# Editing a nanobody against a bacterial DUF192 protein

The target, a bacterial DUF192 domain-containing protein: MIITNSDRGTVLGEAIEVAVTAAQRVKGLLGRDCLADGQGLLFKGTSSLHTFFMQFPIDVVFMDKQGKVLKSARDVKPFKIVIAPFRSYYALELPVGSIDGSSTRVGDRVLFLEEDEPDSRIA

The starting binder, a nanobody: QVQLQESGGGLVQAGGSLRLSCAASGSIDRRDIITWYRQAPGKQREWVATMYGKRNLYYASSVEGRFTLSRDNAKNTVYLQMNSLKPEDTAVYYCNLARGRTNYWGQGTQVTVSS

Folding the sequences together gives this model.
């Protein structure tokens, strides 16, 4: 999944994973050493986050159901809690520096770009 | 290197329609992100609409229901159909093509909506 900031004309990530199942949502980034540039993890139907499982800091972006940025938190260290704002629906975990690198601000519109159906995909 | 040419702008009365074209100098890849922006005098550039593949069509709330994106791959052209135009739609409209991390911009086309 590609996630973009349409108001800034920037890319938040090109290889964003979506936590769909309850197991994926509980696991999060558990057991990873880092996020590479362009990677990230998106949660839908979100609540507040914690980083107790994390081995590295992250940037976090909370958005409403329409993709409007409600809150951004830079350089969230392990063993922290980040409170989801009122009306939050999406939470996006990104490499540190992603908020600044995309010029993302509260109020910006974010788009969730899914690849087309892979009818001709091998395997 | 992709070159983009916008066309189809002009003067129209409120409630009227225009169709903008964004013609690319080469093939538009299905993984290209096509975005329309607009900029009114003295204002910041504003996002209008984005197309990515077949399933990703997004519109700013100010234009949703009035503007429609489409494409003609044989002509390497993307269209913005603008209906029920309002004076606040007056701006220079820009086409952007994002291919990976590279952005290509057109020169812009003026749209003027009179009351």
């Amino acid at each position: 999944m590609i996630i973009t900031n349409s108001d800034r004309g920037t890319v938040l990530g090109e290889a964003i994973e979506v936590a769909v199942t309850a197991a994926q949502r509980v696991k999060g980034l558990l057991g990873r050493d880092c996020l590479a540039d362009g990677q990230g993890l998106l949660f839908k139907g979100t609540s507040s986050l914690h980083t107790f499982f994390m081995q590295f800091p992250i940037d976090v972006v909370f958005m409403d159901k329409q993709g409007k940025v409600l809150k951004s938190a830079r350089d969230v260290k392990p063993f922290k809690i980040v409170i989801a704002p009122f009306r939050s629906y999406y939470a996006l975990e990104l490499p540190v520096g992603s908020i600044d690198g995309s010029s993302t601000r509260v109020g910006d519109r974010v788009l969730f770009l899914e690849e087309d159906e892979p009818d001709s995909r091998i395997a | 290197q992709v070159q983009l040419q916008e066309s189809g702008g002009g003067l129209v009365q409120a409630g009227g329609s225009l169709r903008l074209s964004c013609a690319a100098s080469g093939s538009i890849d299905r993984r290209d992100i096509i975005t329309w922006y607009r900029q009114a005098p003295g204002k910041q550039r504003e996002w209008v609409a984005t197309m990515y593949g077949k399933r990703n069509l997004y519109y700013a709330s100010s234009v949703e229901g009035r503007f429609t994106l489409s494409r003609d791959n044989a002509k390497n052209t993307v269209y913005l159909q603008m209906n029920s135009l309002k004076p606040e739609d007056t701006a220079v409209y820009y086409c952007n093509l994002a291919r990976g991390r590279t952005n290509y911009w057109g020169q812009g086309t003026q749209v003027t909506v009179s009351s």

The site combines hydrophobic strand residues of the target (Ile2, Val11, Leu111, Leu113) with acidic loop residues (Glu14, Asp37, and Glu114 through Asp116). The nanobody meets it mostly through CDR2, with help from CDR1, CDR3 and framework residue Trp47. Numbering is sequential along each chain, not an antibody scheme.

All structures and outcomes here are model predictions, untested at the bench. Each round edits the baseline, the best binder so far, and is compared with it.

Round 1. With tryptophan in place of Ile33, glutamate in place of Lys54 and proline in place of Tyr58, the design underperforms badly in silico. Ile33 had rested against target Ile2 and Leu113, Lys54 against target Asp116, and Tyr58 against target Leu111 and Leu113. The variant cannot be placed reliably, so crowding, charge repulsion and the lost ring all remain suspects.

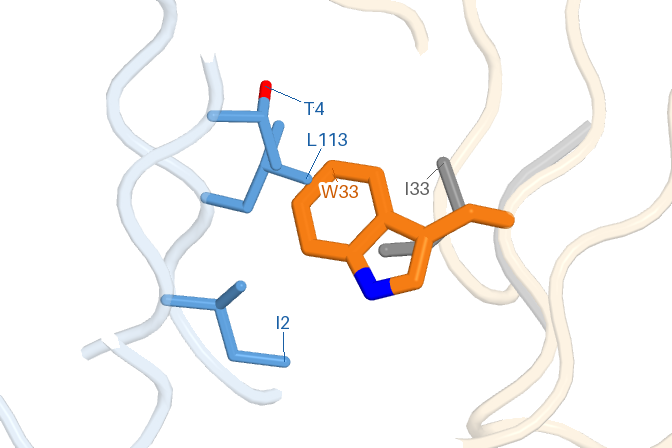
Tryptophan (orange) in place of Ile33 (gray), laid onto the earlier pose, with target Ile2, Thr4 and Leu113 (blue). In every panel, a dashed line is a polar contact in that particular model; the text follows the consensus of the predictions, so the two can differ.

Round 2. Alanine goes in place of Tyr52, tyrosine in place of Asn56 and glutamate in place of Arg101. The modelled interface deteriorates sharply, leaving no dependable pose. Alanine probably cannot cover target Ile2 and Leu113 as the ring did, while glutamate brings a like charge to Arg101's salt-bridge partners, target Glu14 and Asp37.

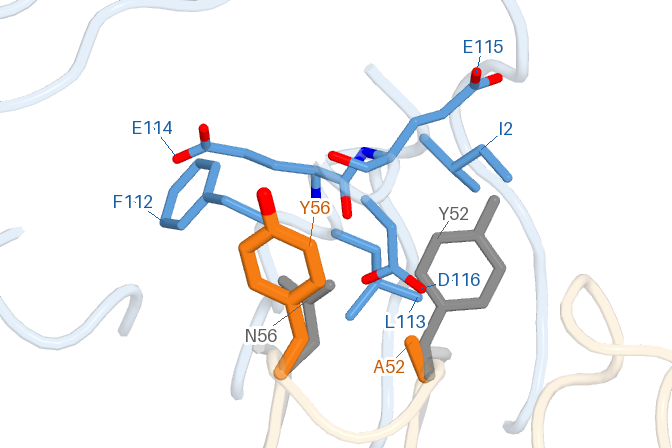
Alanine in place of Tyr52 and tyrosine in place of Asn56, laid onto the earlier pose near target Ile2, Leu113 and Glu114.

Round 3. Histidine in place of Gly53 is predicted to bind far more weakly. This CDR2 glycine only grazes target Asp116, yet replacing it leaves the docking uncertain. The loop may need glycine's backbone freedom, or lack room for a ring.

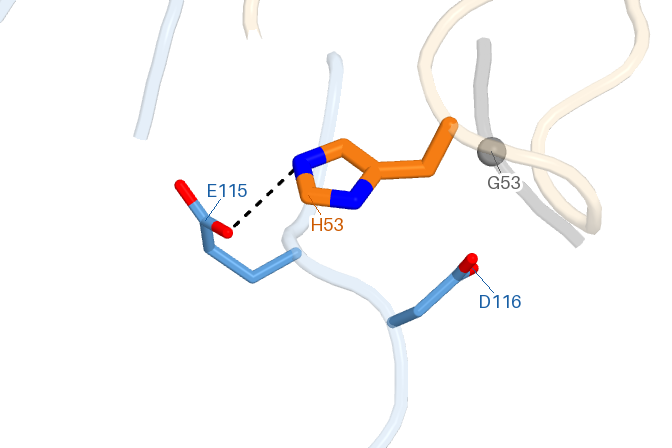
Histidine in place of Gly53, with target Glu115 and Asp116.

Round 4. Arginine in place of Lys54, phenylalanine in place of Tyr58 and glycine in place of Arg101 give what is expected to be a weaker binder. The pose shifts, carrying the ring at 58 off target Leu111 toward Ile2 and Glu115. Position 54 lets go of target Asp116, and position 101 trades its salt bridges for a backbone hydrogen bond to target Gly9, plausibly a poor exchange.

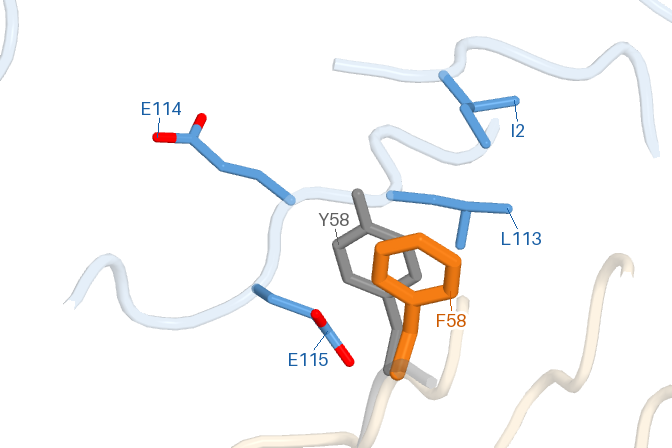
Phenylalanine in place of Tyr58, with the old binder laid onto the new pose, near target Ile2 and Leu113 through Glu115.

Round 5. With phenylalanine in place of both Tyr52 and Tyr58, and glutamine in place of Asn56, the modelled interface improves. Phe52 keeps target Ile2, Leu113 and Glu114 and adds Glu115, Phe58 stays on target Leu111 and Leu113, and Gln56 preserves the hydrogen bond to the target's Glu114 backbone. Bonds from binder positions 58 and 55 to the target's Phe112 and Glu115 backbones disappear. Less polar rings may suit this greasy patch, though no edit is isolated. This becomes the baseline.

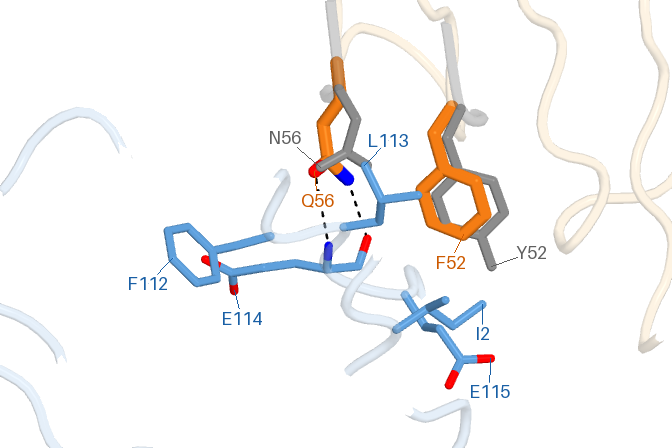
Phenylalanine in place of Tyr52 and glutamine in place of Asn56, near target Ile2, Leu113 and Glu114.

Round 6. Asparagine in place of Arg31, isoleucine in place of Phe52 and valine in place of Phe58 underperform by a wide margin in silico. Arg31's salt bridge to target Glu115 goes, along with both rings over target Leu113, and no clear pose emerges. Branched side chains may be too short to cover that surface.

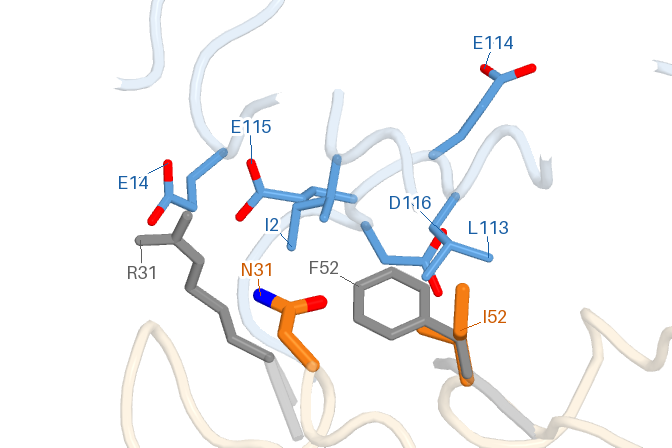
Isoleucine in place of Phe52 and asparagine in place of Arg31, laid onto the earlier pose near target Ile2, Leu113 and Glu115.

Round 7. Given lysine in place of Gln56, isoleucine in place of Phe58 and asparagine in place of Arg101, the nanobody is expected to be a much weaker binder. Its placement is unresolved, perhaps because the edits disturb its hold on target Glu114, the leucine patch and the Glu14–Asp37 pair all at once.

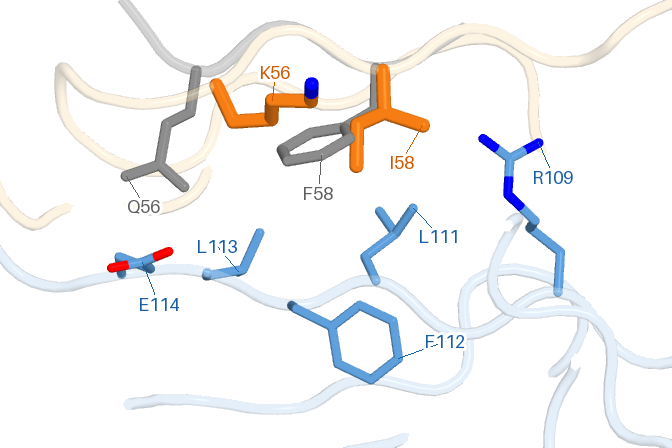
Lysine in place of Gln56 and isoleucine in place of Phe58, laid onto the earlier pose near target Leu111, Leu113 and Glu114.

Round 8. The edits are methionine in place of Arg31, histidine in place of Phe52, isoleucine in place of Tyr59 and glutamine in place of Arg101. The modelled interface deteriorates severely, with no trustworthy docking. Tyr59 had only brushed target Arg109, so likelier causes are the arginines lost beside target acids and the more polar ring facing target Ile2 and Leu113.

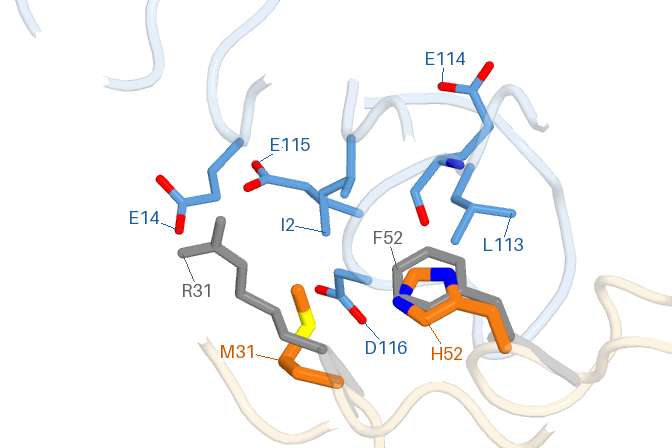
Histidine in place of Phe52 and methionine in place of Arg31, near target Ile2, Leu113 and Glu115.

Round 9. Isoleucine in place of Thr50 is predicted to bind much more weakly. Threonine sits against target Leu111, seemingly a good neighbour for isoleucine, yet the complex no longer settles. The space may be too tight for the extra bulk.

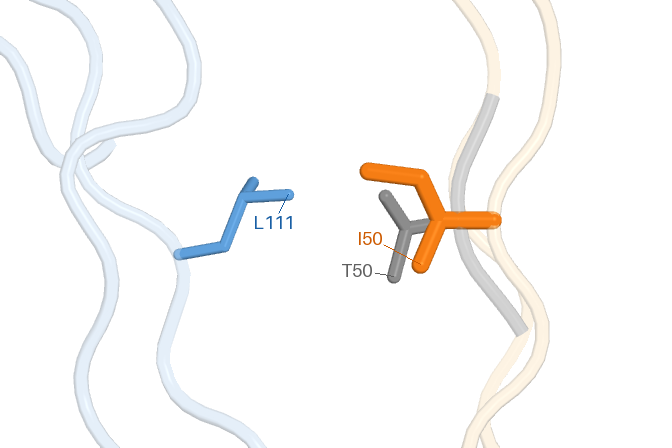
Isoleucine in place of Thr50, with target Leu111.

Round 10. With tyrosine in place of Arg30, proline in place of Thr50 and serine in place of Phe58, the design heavily underperforms in silico and finds no convincing pose. Arg30 had touched target Pro118, and the other two target Leu111. Proline could distort the binder's strand, and serine offers little hydrophobic surface.

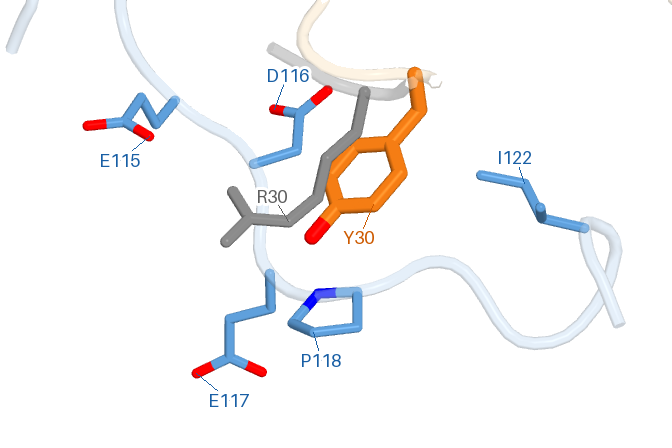
Tyrosine in place of Arg30, laid onto the earlier pose near target Glu117, Pro118 and Ile122.

Round 11. Lysine in place of Arg30, phenylalanine in place of Ile33, leucine in place of Thr50 and asparagine in place of Lys54 make for a far weaker binder, by prediction. Asparagine removes a positive charge near target Arg121, but the pose becomes unreliable. Larger side chains against target Leu113 and Leu111 may crowd the interface.

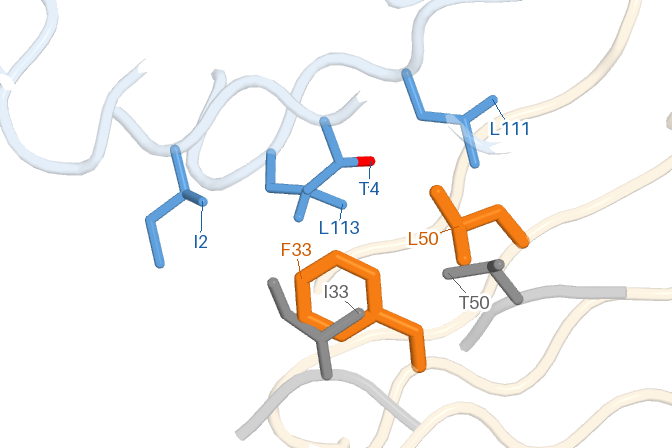
Phenylalanine in place of Ile33 and leucine in place of Thr50, near target Leu111 and Leu113.

Round 12. Tyrosine goes in place of Arg30, proline in place of Arg31, glutamate in place of Lys54 and threonine in place of Phe58. The modelled interface deteriorates drastically, and its geometry is unclear. Glutamate might complement target Arg121, but Asp116 and Asp119 lie nearby too. The salt bridge to target Glu115 and the ring on Leu111 are also removed.

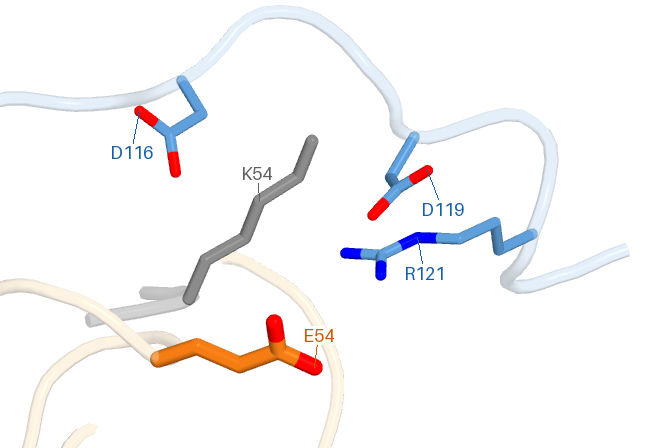
Glutamate in place of Lys54, laid onto the earlier pose near target Asp116, Asp119 and Arg121.

Round 13. Leucine in place of Asp29, aspartate in place of Phe52 and asparagine in place of Gln56 are together predicted to bind far more weakly. No firm pose results. Asp29 had no lasting contact and Asn56 served in the starting design, so suspicion falls on putting an acid against target Ile2, Leu113 and neighbouring glutamates.

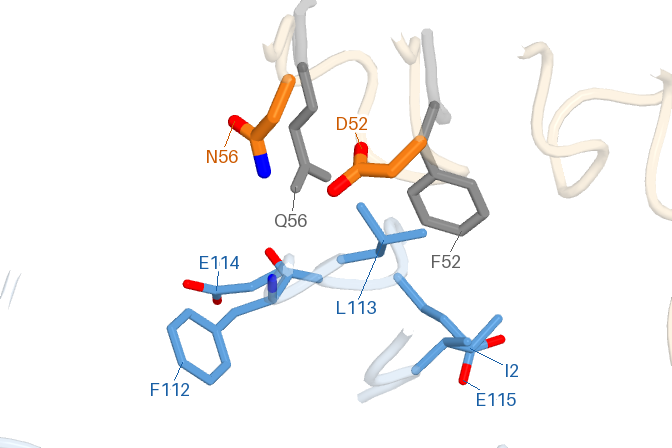
Aspartate in place of Phe52 and asparagine in place of Gln56, laid onto the earlier pose near target Ile2, Leu113 and Glu114.

Round 14. Tryptophan in place of Phe52 greatly underperforms in silico. The side chain is still aromatic, but the binder loses its defined position. The space beside target Ile2 and Leu113 apparently fits a single six-membered ring better than a fused pair.

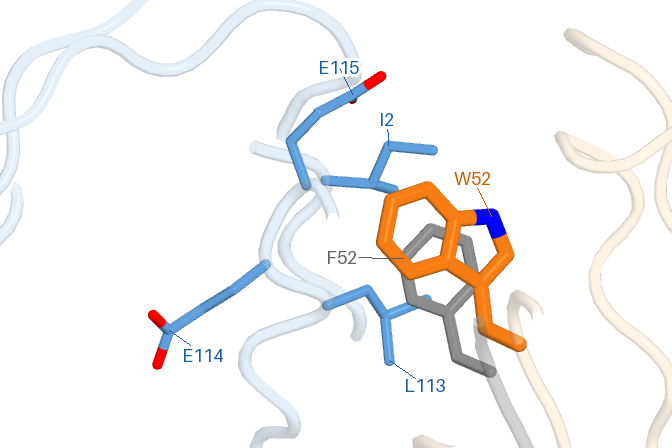
Tryptophan in place of Phe52, near target Ile2 and Leu113 through Glu115.

Round 15. With arginine in place of Asp29, tyrosine in place of Arg31, methionine in place of Ile34 and phenylalanine in place of Leu57, the design is expected to be a stronger binder. Only Tyr31 among them steadily touches the target, lying against Glu115 where arginine made a salt bridge. The pose shifts, and binder Lys54, Arg55 and Gln56 gain hydrogen bonds to target Glu117. The contacts do not reveal which edit is responsible, and all four enter the baseline.

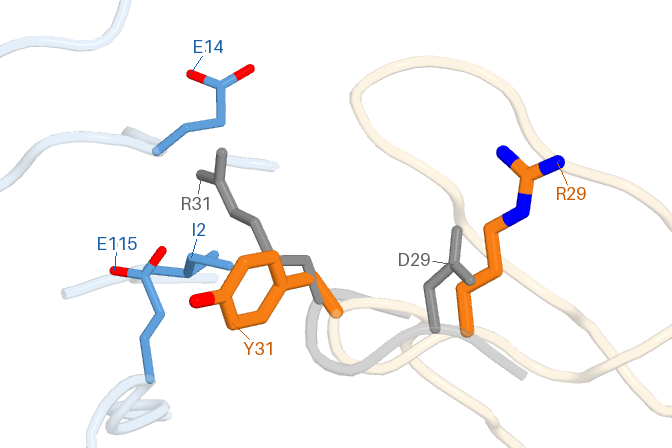
Tyrosine in place of Arg31 and arginine in place of Asp29, with target Ile2, Glu14 and Glu115.

Round 16. Leucine in place of Arg29, arginine in place of Tyr31 and asparagine in place of Gln56 yield a design predicted to bind more weakly. The salt bridge to target Glu115 returns, and binder Lys54 and Arg55 switch from target Glu117 to Asp116. The shorter Asn56 holds the target's Glu114 backbone but misses Glu117. Extra salt bridges evidently do not guarantee a better result.

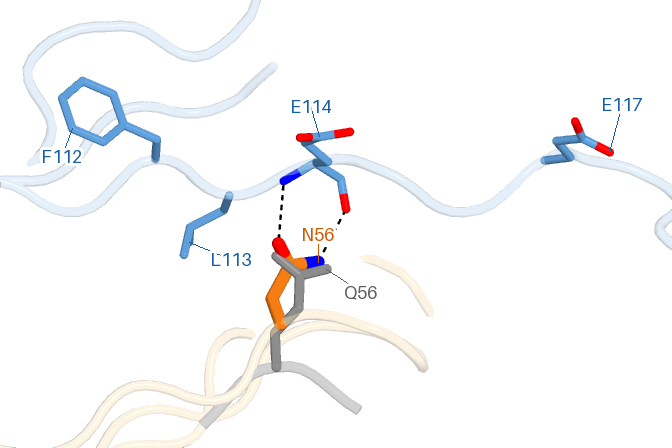
Asparagine in place of Gln56, near target Leu113, Glu114 and Glu117.

Round 17. Leucine in place of Ala98 outperforms the baseline in silico. Alanine made no lasting contact, whereas leucine reaches from CDR3 to target Val11, a natural hydrophobic partner. Binder Arg101 now meets Val11 too, and binder Tyr37 and Asn103 hydrogen-bond to the backbones of target Ser6 and Gly9, although Phe52 leaves target Glu115. Leucine seems to seat this side of the binder, and it is carried forward.

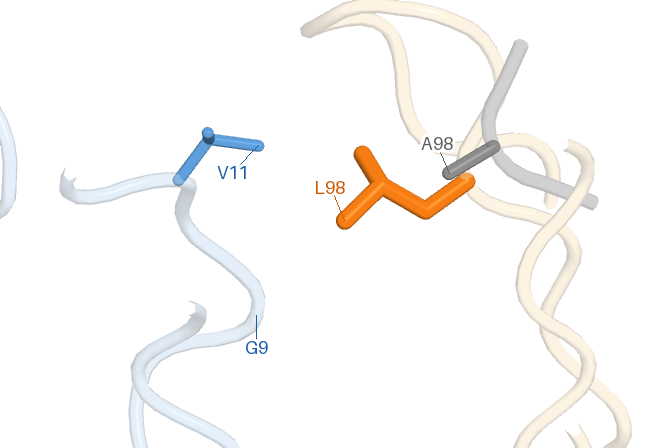
Leucine in place of Ala98, with target Gly9 and Val11.

Round 18. With valine in place of Phe52, leucine in place of Tyr59 and asparagine in place of Leu98, the modelled interface deteriorates markedly and the pose is lost. Tyr59's contact with target Arg109 was marginal. More probably, valine underfills the space at target Ile2 and Leu113, and polar asparagine suits target Val11 poorly.

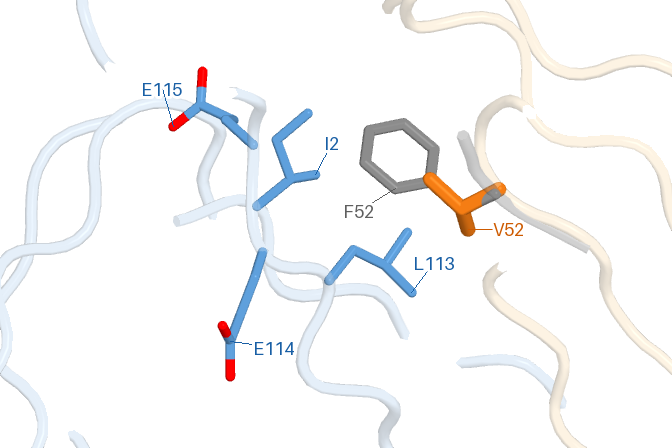
Valine in place of Phe52, laid onto the earlier pose near target Ile2 and Leu113 through Glu115.

The best design combines the edits of rounds 5, 15 and 17. It has a confidently modelled interface and is predicted to bind far more tightly than the start.

Its sequence: QVQLQESGGGLVQAGGSLRLSCAASGSIRRYDIMTWYRQAPGKQREWVATMFGKRQFFYASSVEGRFTLSRDNAKNTVYLQMNSLKPEDTAVYYCNLLRGRTNYWGQGTQVTVSS

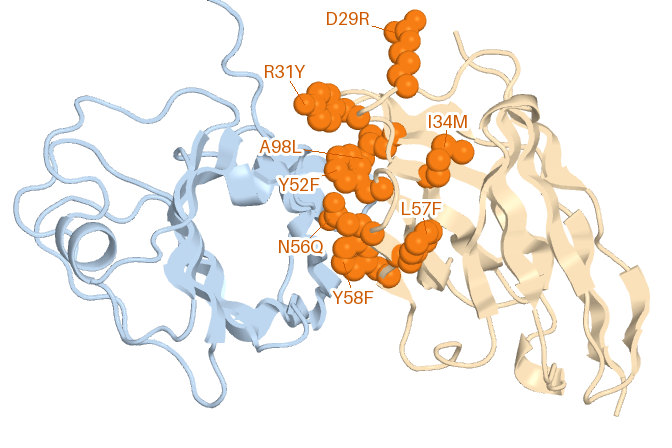
The final complex, with the target pale blue, the binder pale orange and side chains that differ from the start as orange spheres.

The predictions favor closely fitted cover for the target's hydrophobic strands. Binder Phe52 lies on target Ile2 and Leu113, Phe58 on Leu111 and Leu113, and Leu98 on Val11, supported by binder Ile33, Trp47 and Thr50. Around that core, they favor binder Gln56 on the target's Glu114 backbone, Tyr31 against target Glu115, and a positive Arg101 facing target Glu14 and Asp37. Binder Tyr37 and Asn103 add hydrogen bonds to the target's backbone.

The clearest things to avoid, each tested alone, are isoleucine at binder position 50, tryptophan at 52 and histidine at 53, all of which add bulk. The predictions also lean against dropping the rings at 52 or 58, enlarging Ile33 or removing Arg101, though those edits only ever came with others.